Biochemist: A leucine on one of the target's loops lies between a valine and an aspartate, putting grease beside charge. What protein is this?

Structural biologist: A transcription factor zinc-finger domain-containing protein from a Deltaproteobacteria bacterium. All structures and outcomes here are computed, not measured.

Biochemist: The target sequence is: MTNRETLEVLRKLGPEKVLDGMELCPSCDSLSPCIAMDGETVMHCPVCHDQGMVTVEAADRWRQAMRKLYGMREWPPYPADSR

The starting minibinder, our first parent sequence, is: GAALSSGSARGRLARRVILPLIEEARIEVLGASPARGRRIADDFVRDHSVFLSPSERRLVRRLLLNAARLNAKSPGLARLKREFLIRRHAEANS

Predicted starting complex, target first:
């Protein structure tokens, strides 16, 4: 049974929230992987593992860790205007 | 060790199925024009809306639109990212 066929069967069984409690990864803003400062090395996000999403709990832990480490940093790891 | 997830067995199965499909859509967006990428995002969210709450629809839409924005702003980096995601996706399905 393919993934699409499985999903179609699950649709008929009723509503199910499968991504509830998820948000965009606050570390990479879903933009990982990226290129390191050497211009050559591919850097993967250690928080979302390039999935682009994390649980709210994981995001809160990351934000709290950054606040404790840097005190004033609550921005994504990339420049804000790189959007 | 296996990570424990909270939620129903059906929810866990649906997540295991829909996450690879989301990754496939990201890969497709990174290789499409920005306008086509936005259309891919809209279609994906519509096609899977029964499994996605309003906030989850916004999340997935933003995830896919961010890929389209990367492609529009930095096509070279988007191509590199697409290549890595394709390889990661193939390894996860082997």
């Amino acid at each position: 049974m393919t993934n699409r066929e499985t999903l179609e069967v699950l649709r008929k069984l009723g509503p199910e929230k499968v991504l509830d409690g998820m948000e965009l990864c606050p570390s990479c803003d879903s933009l990982s992987p990226c290129i390191a400062m050497d211009g050559e090395t591919v850097m993967h996000c250690p928080v979302c593992h390039d999935q682009g999403m994390v649980t709210v709990e994981a995001a809160d832990r990351w934000r709290q860790a950054m606040r404790k480490l840097y005190g004033m940093r609550e921005w994504p790891p990339y420049p804000a205007d790189s959007r | 060790g296996a990570a424990l997830s909270s939620g129903s067995a059906r929810g866990r199965l649906a997540r295991r199925v829909i996450l690879p499909l989301i990754e496939e859509a990201r890969i497709e967006v990174l290789g499409a024009s920005p306008a086509r990428g936005r259309r891919i995002a809209d279609d994906f969210v519509r096609d899977h809306s029964v499994f996605l709450s309003p906030s989850e629809r916004r999340l997935v839409r933003r995830l896919l639109l961010n890929a389209a924005r990367l492609n529009a702003k930095s096509p070279g980096l988007a191509r590199l990212k697409r290549e890595f995601l394709i390889r990661r996706h193939a390894e996860a399905n082997s």

Would it bind better or worse after V50A/L59R/L63A?

Structural biologist: Far worse, by prediction, with no reliable pose. Binder Val50 rests on target Arg11, while Leu59 and Leu63 cover the target's strand patch around Leu24 and Met53. Shrinking two side chains and charging another probably spoils that hydrophobic packing.

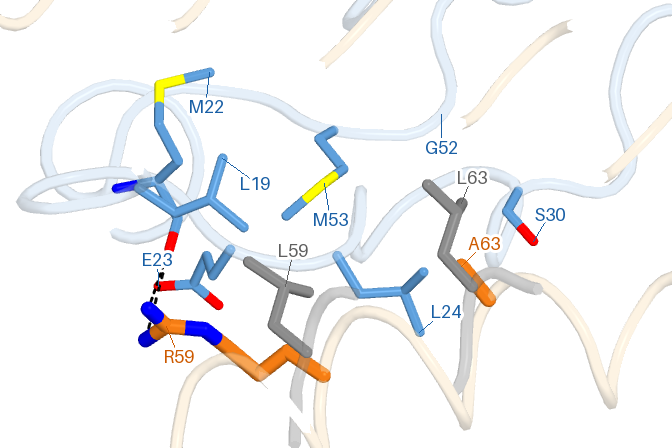
L59R and L63A near target Leu24 and Met53, with old side chains gray, new ones orange and target residues blue. Dashes in these pictures mark polar contacts in a single prediction; the text counts only contacts that most of the models share.

Biochemist: Is L52F/R88Q worth it?

Structural biologist: Probably; a gain is predicted, making this the parent sequence. Leu52 touches target Leu19, whereas the larger phenylalanine also reaches Val18. Gln88 trades arginine's hydrogen bond to the target's His49 backbone for one to Gln51. Either could help.

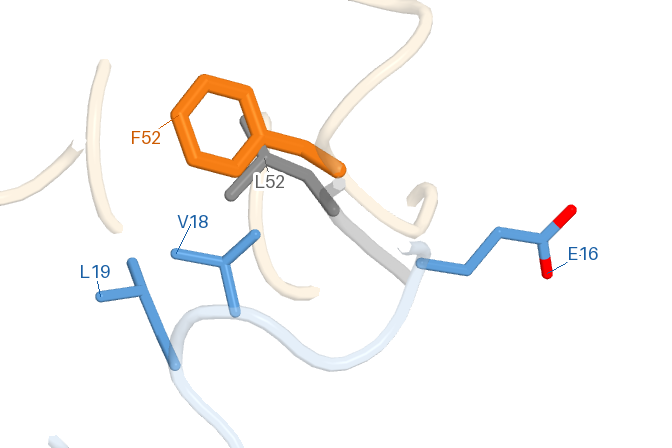
L52F beside target Val18 and Leu19.

Biochemist: Which bin for E23N/N66T: stronger, weaker or unchanged?

Structural biologist: Weaker, as modelled, and the pose is uncertain. Binder Glu23 only grazes the target, but Asn66 hydrogen-bonds to target Ser30 and the Asp29 backbone. Threonine may be too short to do both.

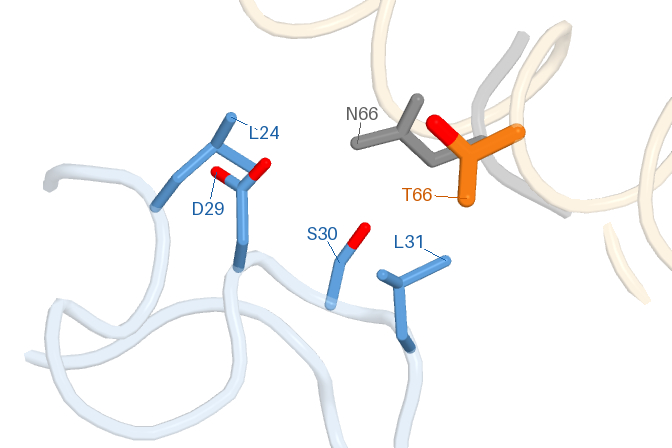
N66T near target Asp29, Ser30 and Leu31.

Biochemist: Does L4D/L19N/E56A weaken or strengthen binding?

Structural biologist: It strengthens predicted binding and becomes the parent sequence. Binder positions 4 and 19 have little target contact before or after. Ala56 gives up glutamate's hydrogen bonds to the target backbone but still touches its Leu19. Removing a negative charge near target Asp20 may compensate, though no candidate isolates this.

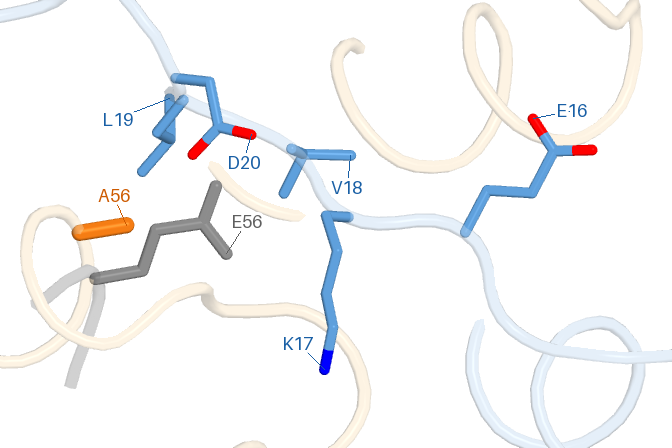
E56A beside target Leu19 and Asp20.

Biochemist: Better or worse after V50I/L59I?

Structural biologist: Far worse, the prediction says. Binder position 50 loses target Arg11 and a backbone bond to Lys17, and position 59 loses target Met22. Both remain hydrophobic, so shape seems to matter.

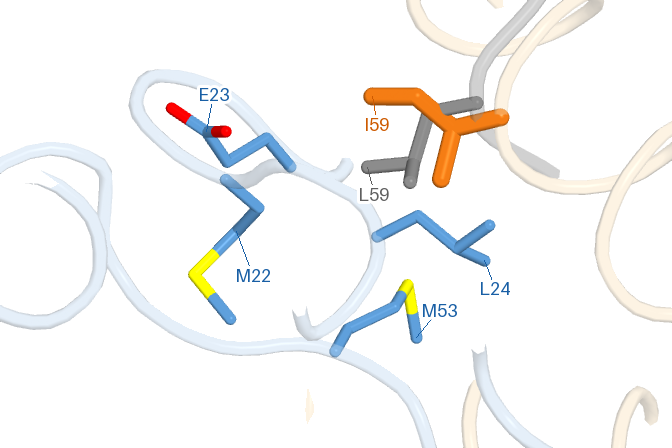
L59I against target Met22, Glu23, Leu24 and Met53.

Biochemist: Is A56E/L80K/Q88R worthwhile?

Structural biologist: Probably not; predicted binding falls sharply, with no dependable pose. Glutamate returns near target Asp20, and lysine replaces a leucine lying against target Ile35, so either charge may be unwelcome. Binder Gln88 has no lasting contact to lose here.

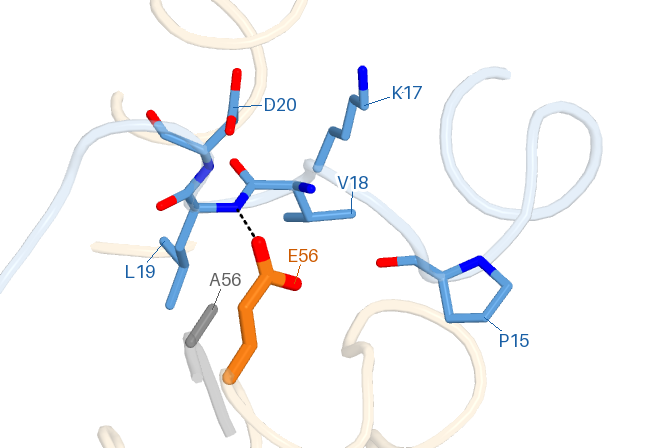
A56E near target Leu19 and Asp20.

Biochemist: How would you sort I18W/R26K/K81L?

Structural biologist: As a predicted weaker binder, with a shifted pose. Trp18 adds packing on target Leu10 and Val18. But Lys26 keeps only the Ser30 bond among arginine's hydrogen bonds to the target backbone, and Leu81 exchanges lysine's for contact with target Pro33. The polar losses may outweigh the packing.

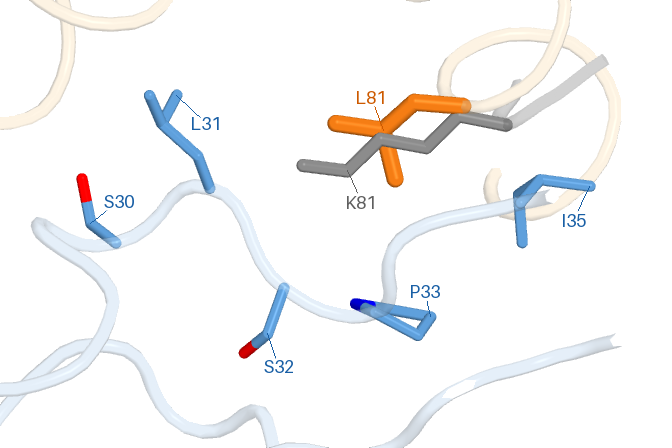
K81L beside target Leu31, Ser32 and Pro33.

Biochemist: Does R10L/A56L/L59E strengthen or weaken it?

Structural biologist: It weakens predicted binding greatly, leaving no trustworthy pose. Leucine cannot reproduce binder Arg10's salt bridge to target Glu16, and Leu56 may crowd target Leu19. Glu59 would put charge on the hydrophobic patch, near the target's own Glu23.

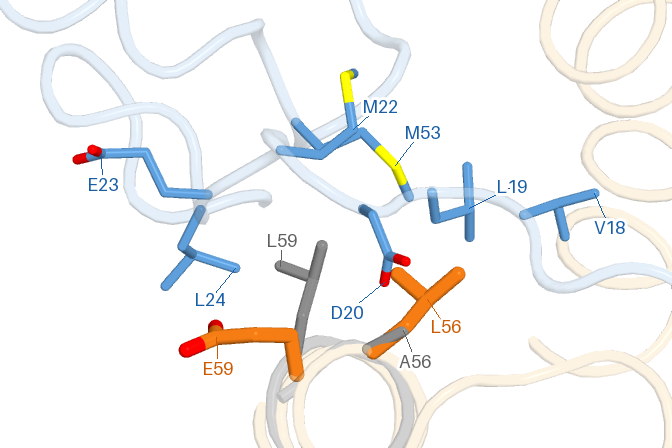
L59E and A56L, overlaid on the parent sequence's pose, near target Leu19, Glu23 and Met53.

Biochemist: Would binding be better or worse with L21D/L63S?

Structural biologist: Much worse, apparently; no clear pose is predicted. Binder Leu21 leans on target Asn3 and Arg4, and Leu63 on Ser30 and Gly52. Small polar replacements probably leave both spots poorly filled.

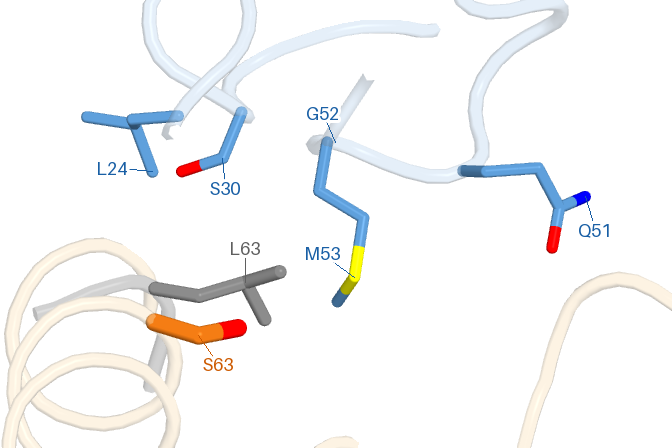
L63S, overlaid on the parent sequence's pose, near target Ser30 and Gly52.

Biochemist: What about L21R/A56L, worth it?

Structural biologist: Probably not; a steep drop is predicted, without a settled pose. Arg21 would bring positive charge toward target Arg4, though aspartate also fares badly, so losing leucine may matter more. Bulk beside target Leu19 is the other suspect.

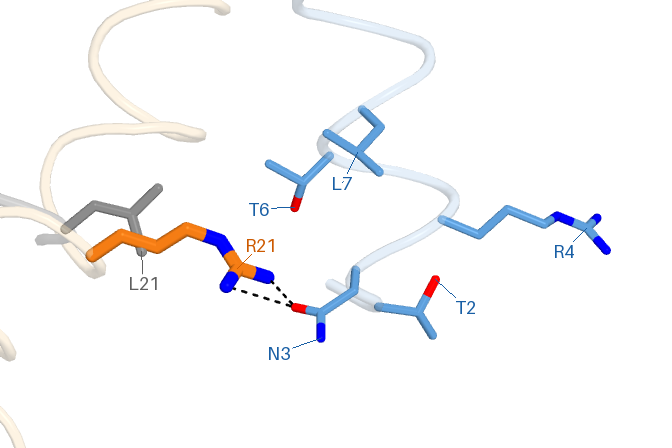
L21R near target Asn3, Arg4 and Leu7.

Biochemist: Stronger, weaker or unchanged for F51M/S53D/F84A?

Structural biologist: Far weaker, as computed. Binder Phe51 spans target Leu7, Leu10, Arg11 and Pro15; methionine keeps only the leucines. Asp53 loses serine's hydrogen bond to target Asp20 and may repel it. Ala84 keeps target Val42 but loses Pro33 and Ile35.

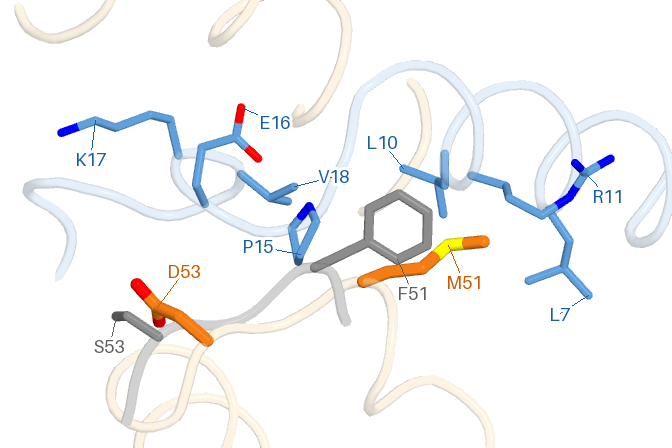
F51M and S53D near target Leu7, Leu10, Arg11 and Pro15.

Biochemist: Does L59K/L63M weaken or strengthen binding?

Structural biologist: It weakens it greatly in the prediction. Met63 touches more of the target than leucine does, but Lys59 abandons target Leu24 and Met53 and bonds to the Met22 backbone. Uncovering that patch plausibly costs more than the bond returns.

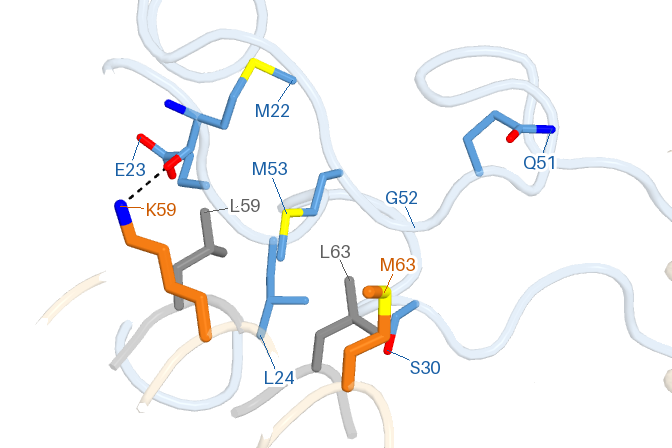
L59K and L63M around target Met22, Leu24 and Met53.

Biochemist: Better or worse with E24D/D47S/F84Y?

Structural biologist: Worse, by prediction. Tyr84 keeps phenylalanine's contacts with target Pro33, Ile35 and Val42. Asp24 loses a faint touch on target Arg4, and Ser47 a backbone bond to target Arg11. These modest differences don't clearly explain it.

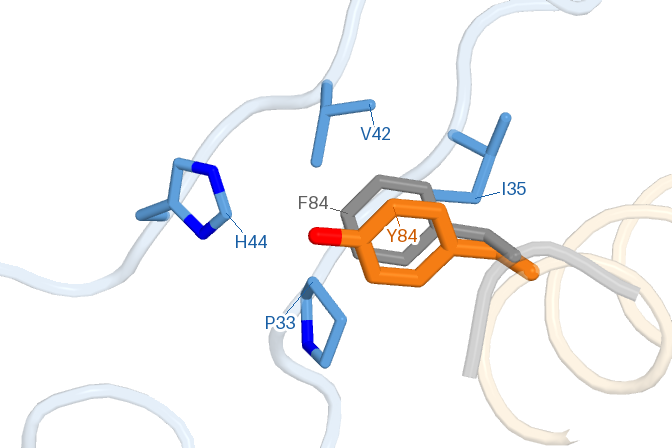
F84Y against target Pro33, Ile35 and Val42.

Biochemist: Is L21D/E24N worth making?

Structural biologist: Probably not; predicted binding drops heavily and the pose is unresolved. Binder Glu24 merely brushes target Arg4, so suspicion falls on losing Leu21's packing against the target's helix, as in earlier candidates.

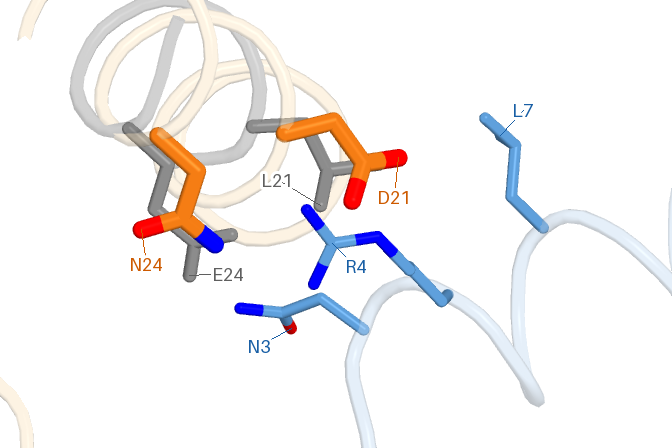
L21D and E24N, overlaid on the parent sequence's pose, near target Asn3 and Arg4.

Biochemist: Which bin does R15D/F84N go in?

Structural biologist: Stronger, as predicted, so it becomes the parent sequence. Arg15 only skims target Val18, whereas Asp15 nestles against target Leu19 and hydrogen-bonds to its backbone. Asn84 gives up the ring's contacts, but binder Leu77 picks up target Pro33, and binder Arg69 forms a salt bridge with target Asp81. The replacements' shares can't be separated.

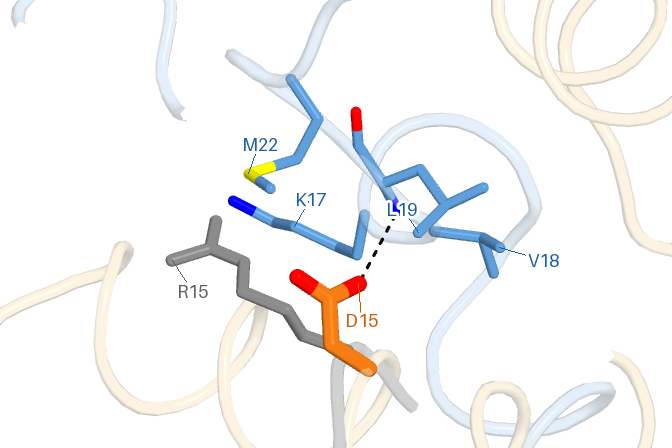
R15D beside target Val18 and Leu19.

Biochemist: Does D15L/F52I strengthen or weaken binding?

Structural biologist: It weakens modelled binding greatly, and the pose moves. Leu15 touches target Met22 but loses the backbone bond to target Leu19, while Ile52 scarcely reaches target Val18. Both changes probably loosen the hold on that loop.

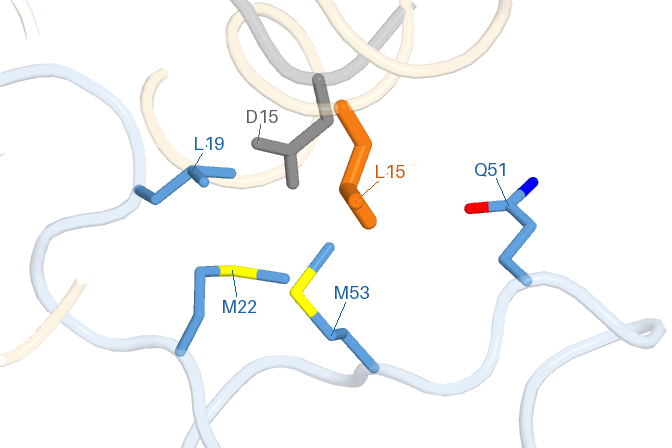
D15L, with the old binder overlaid on the new pose, near target Leu19 and Met22.

Biochemist: So which design comes out best?

Structural biologist: The one carrying L4D/R15D/L19N/L52F/E56A/F84N/R88Q, predicted to bind far better than the start, with a confidently modelled interface.

Its sequence is: GAADSSGSARGRLADRVINPLIEEARIEVLGASPARGRRIADDFVRDHSVFFSPSARRLVRRLLLNAARLNAKSPGLARLKRENLIRQHAEANS

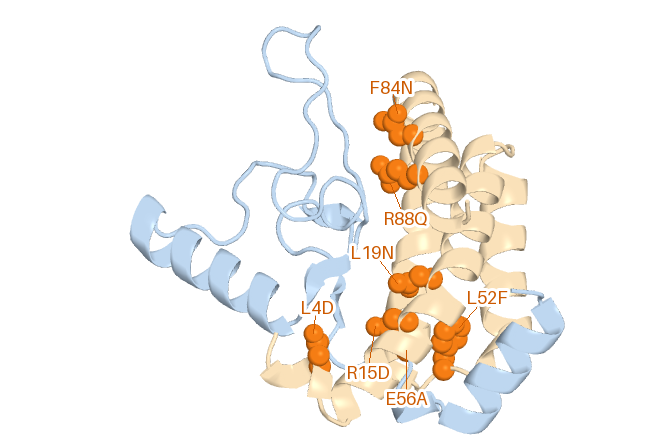
The final complex, target pale blue and binder pale orange, with side chains that differ from the start as orange spheres.

Biochemist: What does this target want from a binder?

Structural biologist: Since replacements come in groups, each preference is an inference. The predictions favor binder leucines at 59 and 63 over the target's Leu24 and Met53 patch, with Leu21 and Phe51 against its first helix. At the target's Val18 and Leu19 loop, they favor an aromatic ring at binder position 52, a small side chain at 56 and a short hydrogen-bond acceptor at 15. Binder Arg26, Asn66 and Lys81 supply bonds to the target backbone, while position 84 can do without a ring.

They disfavor charge at binder positions 21 and 59, shrinking 63, and acidic side chains near target Asp20. Even conservative hydrophobic replacements, such as isoleucine at binder positions 50, 52 or 59, appear only in candidates predicted to bind far more weakly.